Scientist: The target is a TFIIB-type zinc ribbon-containing protein from Asticcacaulis, or possibly one domain of it, and the design is a 70-residue minibinder.

Target sequence: METAHIHRHDSEFLRLILVVCPTCGGKAQLTKLDGVTARRLVCTVCGHNRDIEPRNGYSITYPPTDNICNGLSLWLEAETRHGRLYAFNEEHLDHIAAYVASNLREMAPTRGLRNASVTSRLPLWVKQAKNRTEVLKLIDKLRSK

Starting binder: QFYLNIFYPFPTSEEEREEILQQLQQLLDEFEERLEEVDDDDDDGNDYWNLLIVISVIEDIMKDIRRQAQ

Folding the sequences together gives this model.
Amino acid sequence: METAHIHRHDSEFLRLILVVCPTCGGKAQLTKLDGVTARRLVCTVCGHNRDIEPRNGYSITYPPTDNICNGLSLWLEAETRHGRLYAFNEEHLDHIAAYVASNLREMAPTRGLRNASVTSRLPLWVKQAKNRTEVLKLIDKLRSK
Amino acid sequence: QFYLNIFYPFPTSEEEREEILQQLQQLLDEFEERLEEVDDDDDDGNDYWNLLIVISVIEDIMKDIRRQAQ
């Protein structure tokens, strides 16, 4: 029950996803439609607008073959020599930045709470203090796309 | 790994709907158990987000089935 509440909070980052518009390449939004698997794509740069829905139904697989981006590329995404850094939206990116900016002593969780934070699920290189300045500069670059 | 296909239009029989909802609930419970077991120190986050995605999809399908029965 409590674990489900924590994961429901993290799932809020999945409700709005910034993607690359398939028509113009600009910043677009995928918004989850309540109670269905469909998502609404809106691009304010070119006006592209459509609802993306399953054609004949649903296929449940793991890993999920239909990602939540419906085959579209994430807007907030960068490759580095260490690996990939991504975020679903600006709120998610802000949480990552706040985590990285804090020192390692603030990263140490209280007992029994380690497995619930979206920021604790980051790649190790993102969490390392030696990379802090580099990661924060990368996040600023992603914000200014 | 494949688990289940659900096709439109959804079954109109209450018995068939309840059978599908029961299968979905079993899958939901299984994936939620896996989510609690994800190691947050060794994972780059892909398994965690994949589990959240599939759980969200199952929940939405169940809501959609229930909505169409009304």

Where is the site?

Colleague: It includes an exposed target strand from G57 to Y62, a helical face bearing H7, D10 and L14, and the surface around Y86 and R121. The binder meets it with a strand and two helices. Structures and changes in binding alike come from computer prediction, not laboratory measurement.

Scientist: Each variant is compared with the parent sequence, the best design so far. What about D40→E in the loop between the binder's helices, with V57→I in its second helix?

Colleague: The pair is expected to hurt. Binder position 40 trades contact with target N115 for a salt bridge to R114, while position 57 stays at the margin. The pose shifts, and the binder's Y3 loses its backbone hydrogen bond to target I60. That rearrangement may outweigh the new salt bridge.

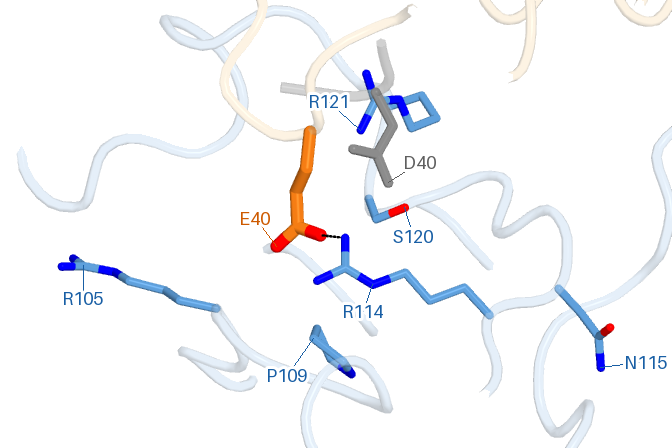
D40→E near target R114 and N115, with the old side chain gray, the new one orange and target residues blue. The close-ups each come from a single predicted structure, whose polar contacts are dashed; some don't hold up in repeat predictions, and the text doesn't count them.

Scientist: And L4→Y, F31→W, I53→V and R67→H?

Colleague: These are expected to hurt badly, and no reliable pose emerges. In the parent sequence, L4 lies against target I60, F31 against Y62, I53 against L14, P64 and I68, and R67 against G35. Enlarging two side chains and shortening two may spoil several fits at once.

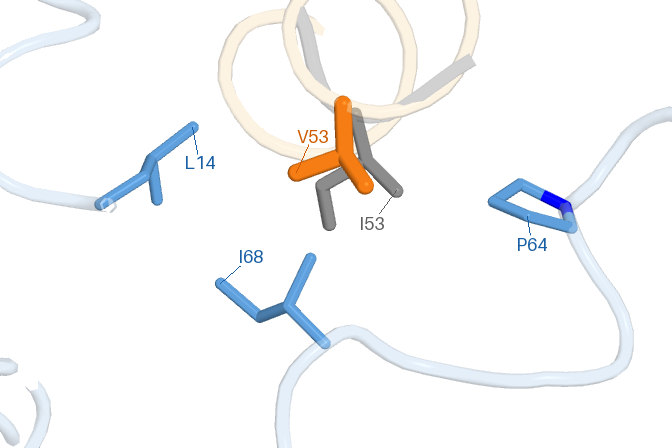
I53→V laid onto the parent's pose, with target L14, P64 and I68.

Scientist: What happens with Q1→V, Y3→V, Y8→T and R67→Y?

Colleague: They are expected to hurt greatly. Binder positions 1, 3 and 8 lose their backbone hydrogen bonds to target Y62, I60 and N56, although the binder's F2 gains one to Y62. Position 67 still touches target G35 but no longer hydrogen-bonds to it. A looser pairing of the two strands is a plausible cause.

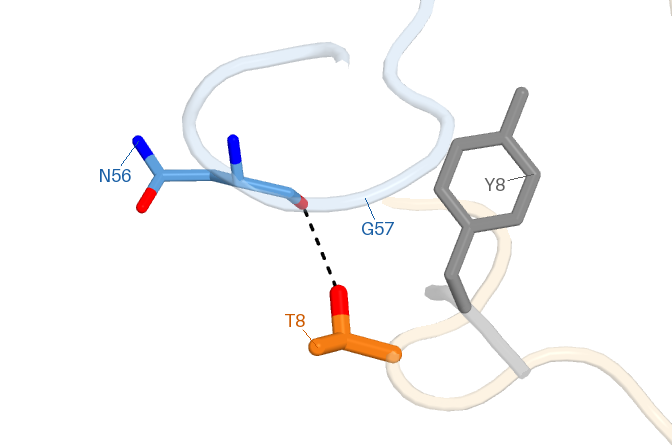
Y8→T near target N56 and G57, with the old binder laid onto the new pose.

Scientist: How about Y8→H in the strand and Y48→P in the second helix?

Colleague: That variant is expected to hurt. The pose moves, and binder position 8 leaves target N56 through Y58 for V36. The binder's Y48 hydrogen-bonds to target H7 and D10, whereas proline only rests against P123. Proline also lacks the amide hydrogen a helix uses, which may add strain.

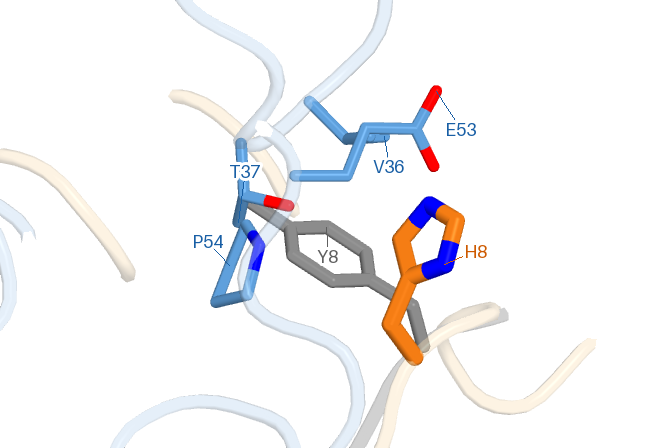
Y8→H near target V36 and T37, with the old binder laid onto the new pose.

Scientist: What do F7→L in the strand and E36→D in the first helix do?

Colleague: They are expected to make little difference. Either residue at binder position 7 only grazes target N56 and G57. Position 36 exchanges a hydrogen bond to target T3 for a backbone one to R114, and the binder's E59 loses its salt bridge to target R8. These contacts seem dispensable or offset.

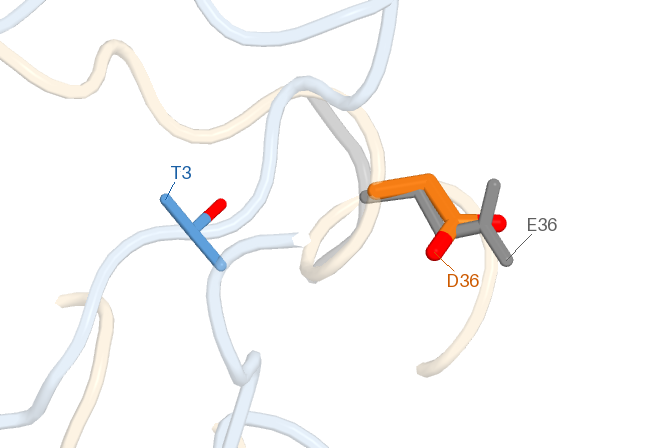
E36→D beside target T3.

Scientist: And L4→F with D44→E?

Colleague: The two are expected to hurt. Phenylalanine at binder position 4 still touches target I60 but loses the backbone hydrogen bond, and the binder's Y8 lets go of target N56 and G57. Position 44 had little contact to lose. Perhaps the bulkier ring unsettles the strand pairing.

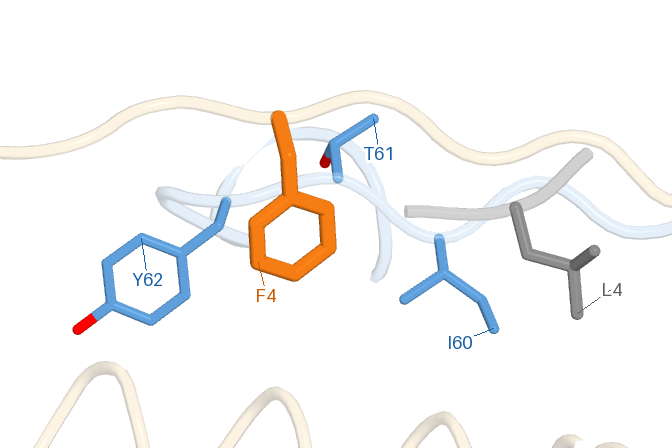
L4→F near target I60, T61 and Y62, with the old binder laid onto the new pose.

Scientist: What about I6→L, V38→P, D41→Y and L52→K?

Colleague: This set is expected to hurt severely, leaving no dependable pose. In the parent sequence, I6 pairs with the backbone of target Y58, loop residues V38 and D41 make little contact, and L52 sits against target H7 and D10. A charge replacing that leucine could be costly, but the other replacements may share the blame.

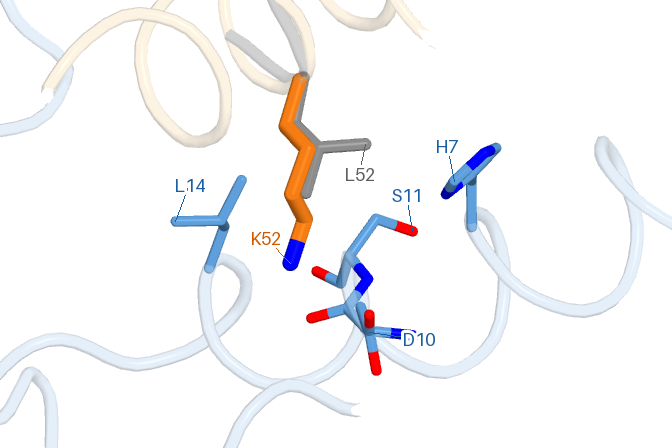
L52→K laid onto the parent's pose, with target H7, D10, S11 and L14.

Scientist: How do Y3→H, N5→W, Y8→L and G45→Y fare?

Colleague: They are expected to help, and this variant becomes the parent sequence. The binder's strand slides by two residues, so L4, I6 and L8 pair with the backbone of target Y62, I60 and Y58. Its H3 now touches target P63, and W5 lies on T61 where asparagine hydrogen-bonded to S59.

In the second helix, glycine hardly reached the target, but Y45 nestles against target Y86, R121, L122 and P123 and hydrogen-bonds to the Y86 backbone. Both the new register and this ring could contribute.

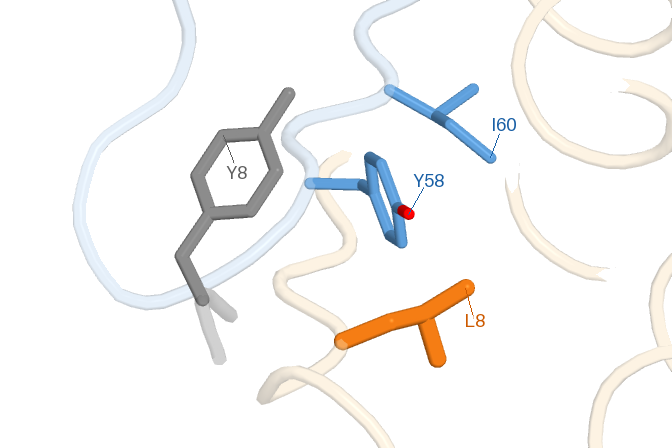
Y8→L near target Y58 and I60, with the old binder laid onto the new pose.

Scientist: From that parent sequence, what about H3→Y, I6→V, F10→I and D42→E?

Colleague: These are expected to hurt. Binder positions 3 and 6 keep their contacts, and 42 has no lasting ones either way. The binder's F10, just past the strand, covers target P54 through Y58 and forms a backbone hydrogen bond with N56. Isoleucine loses that bond and reaches only N56 and G57, which may explain the decline.

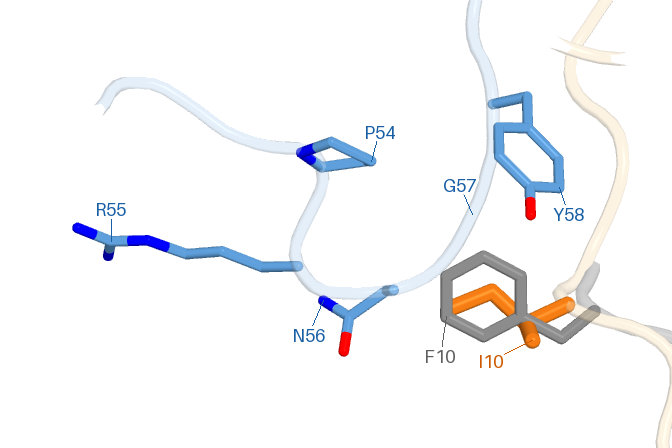
F10→I beside target P54 through Y58.

Scientist: And F10→L with V54→T?

Colleague: That pair is expected to hurt. Leucine keeps the backbone bond to target N56 but gives up P54 and R55. Threonine in the second helix still touches target Y62, though its hydroxyl may suit the aromatic face less than valine's methyl does. Either replacement could be responsible.

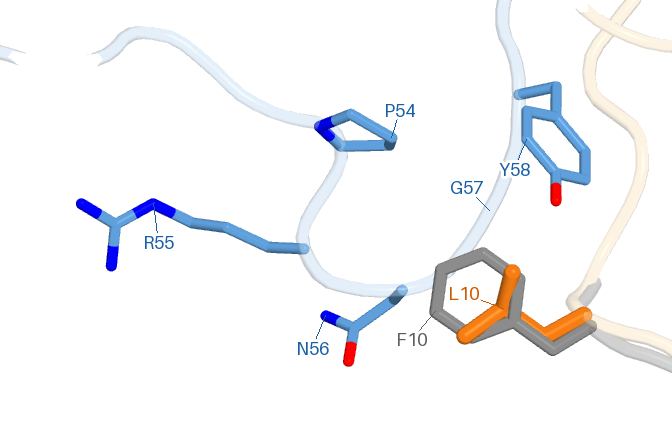
F10→L beside target P54 through Y58.

Scientist: What if F10→L comes with L8→F, N46→D and D47→E?

Colleague: Binding is expected to stay about the same, so the parent sequence stands. The binder's L10 again misses target P54 and R55, and F8 keeps only the backbone bond to Y58. Binder position 46 still hydrogen-bonds to target Y86, and 47 just brushes Y62. Leucine at 10 therefore seems tolerable, unless another replacement compensates.

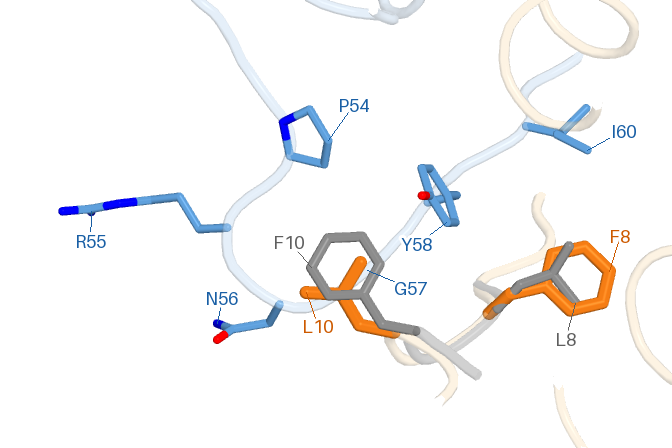
F10→L and L8→F along target P54 through Y58 and I60.

Scientist: And F10→L with S56→A?

Colleague: That is expected to hurt considerably. Leucine makes the same reduced contacts, while binder position 56, in the second helix, goes from grazing target K32 to grazing L14. The binder's W49 loses target L14, and N50 gains P63. The helix may sit differently, but the contacts hardly explain so large a drop.

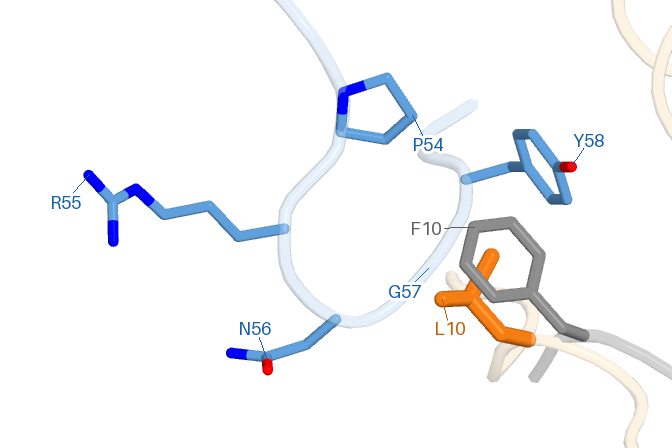
F10→L with target P54, R55, N56, G57 and Y58.

Scientist: What about L35→M, D40→E, S56→Q and I65→N?

Colleague: They are expected to hurt sharply, with no trustworthy pose. In the parent sequence, D40 and S56 are marginal, but L35 rests on target H7 and I65 on target Y58. Disturbing those two nonpolar contacts, especially with a polar asparagine, is a reasonable suspect.

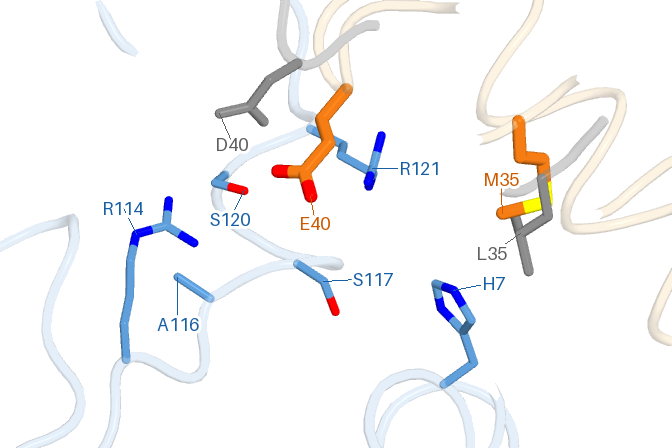
D40→E and L35→M laid onto the parent's pose, near target H7, R114 and R121.

Scientist: How about F10→W, F31→L, L35→V and I61→L?

Colleague: The combination is expected to hurt a great deal. The binder's W10 retains only target Y58, L31 loses Y62, and L61 loses I60, while V35 still touches H7. A new salt bridge from binder D40 to target K127 apparently cannot make up for thinner coverage of the target strand.

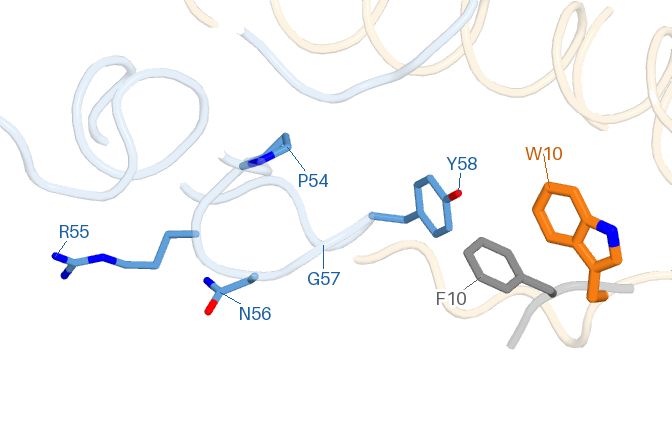
F10→W beside target P54 through Y58.

Scientist: And F10→L with Y45→H?

Colleague: This is expected to hurt heavily. Leucine behaves as before, but histidine at binder position 45 loses the hydrogen bond to target Y86 and the contacts with Y86, R121, L122 and P123. Since F10→L can be tolerated, the shorter, more polar ring at 45 is the likelier cause, though it is not tested alone.

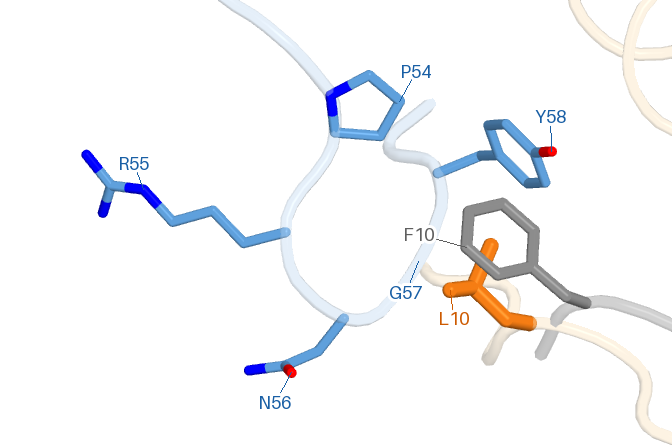
F10→L near target N56, G57 and Y58.

Scientist: What comes of P9→G, E36→D, D39→L and D60→E?

Colleague: They are expected to hurt badly. Binder positions 9 and 39 make little contact before or after. The binder's D36 leaves target T3 for a salt bridge with R114, and E60 keeps the one with K32. Yet the pose shifts, separating binder L35 from target H7 and breaking binder Y48's hydrogen bond to target D10. Those losses may matter more than the salt bridges.

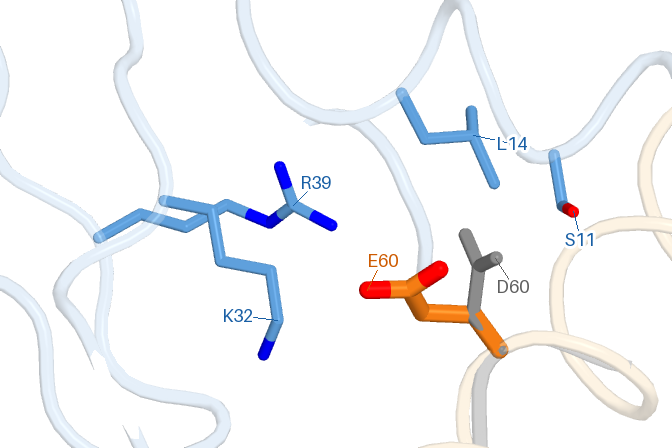
D60→E near target K32, with the old binder laid onto the new pose.

Scientist: And L35→I with I65→D?

Colleague: The pair is expected to hurt severely, and the pose becomes uncertain. The parent's L35 meets target H7, and its I65 meets target Y58. Isoleucine branches closer to the backbone than leucine, and aspartate brings a charge that is costly to bury. Either could spoil the fit.

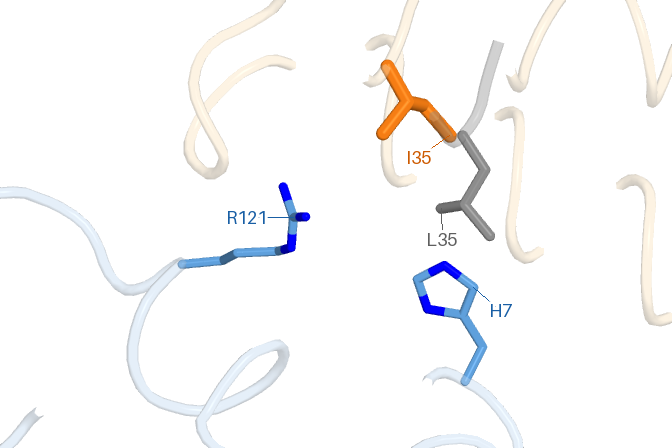
L35→I laid onto the parent's pose, with target H7 and R121.

Scientist: What about L35→Q, Y45→M, Y48→I and I61→W?

Colleague: These are expected to hurt greatly. In a shifted pose, the binder's Q35 loses target H7, M45 trades the Y86 hydrogen bond and most of its neighbors for P123 and W125, and I48 cannot hydrogen-bond to H7 or D10. The binder's W61 adds contact with target S59, which seems small compensation for losing both tyrosines.

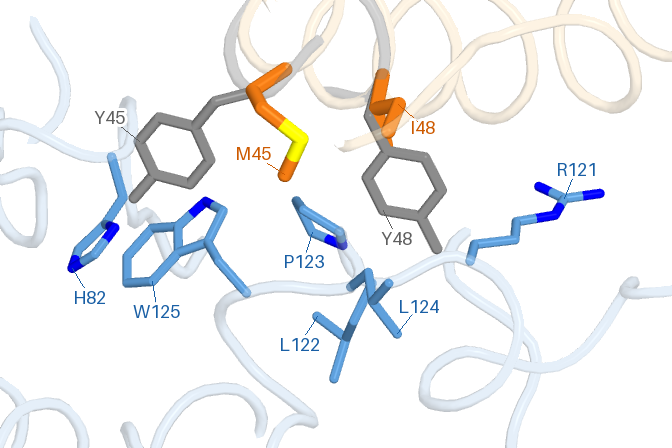
Y45→M and Y48→I near target R121, P123 and W125, with the old binder laid onto the new pose.

Scientist: And D44→S with D47→E, both early in the second helix?

Colleague: They are expected to help, so both are carried forward. Binder position 44 has no lasting target contact before or after, and 47 only brushes target Y62, so contacts do not explain the gain. Serine removes a charge from a very acidic stretch, and glutamate favors helices more than aspartate does, so the benefit may lie within the binder.

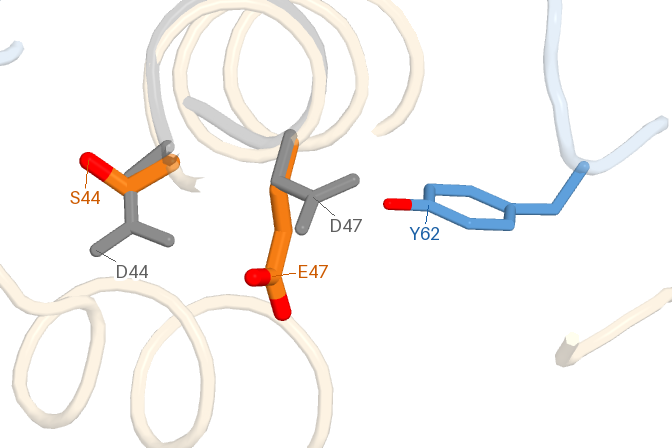
D47→E and D44→S, with target Y62.

Scientist: Which design is best overall?

Colleague: That last variant, carrying Y3→H, N5→W, Y8→L, D44→S, G45→Y and D47→E. It is predicted to bind far better than the start, with a confidently modelled interface.

Final binder: QFHLWIFLPFPTSEEEREEILQQLQQLLDEFEERLEEVDDDDDSYNEYWNLLIVISVIEDIMKDIRRQAQ

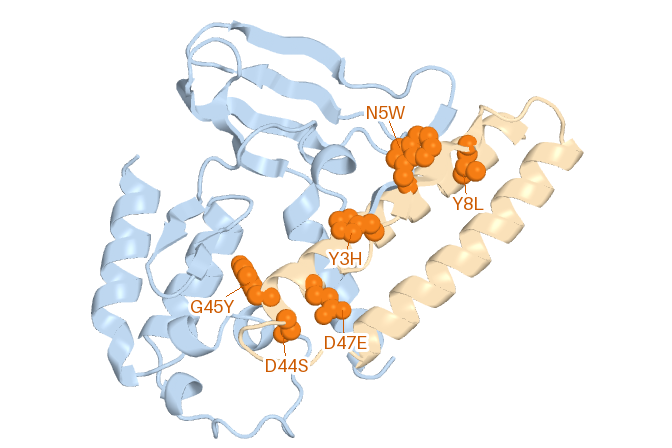
The final complex, with the target pale blue, the binder pale orange and side chains that differ from the start as orange spheres.

Scientist: So what does this target want from a binder?

Colleague: The predictions favor a strand whose positions 4, 6, 8 and 10 form backbone hydrogen bonds with target Y62, I60, Y58 and N56. Phenylalanine at 10 gives the broadest coverage, though leucine can serve. Nonpolar side chains at binder positions 27, 31, 54, 58, 61 and 65 shield the target's Y58, I60 and Y62, while leucine at 35 meets target H7.

In the second helix, they favor tyrosine at 45 reaching target Y86, tyrosine at 48 hydrogen-bonding to D10, and W49 and I53 against target L14 and F88. The binder's D60 pairs with target K32.

They disfavor loosening the strand pairing, replacing those tyrosines, and putting polar or charged groups at binder positions 52, 54 or 65. New salt bridges do not rescue variants that lose packing. Because the replacements come in groups, each single-position preference remains an inference.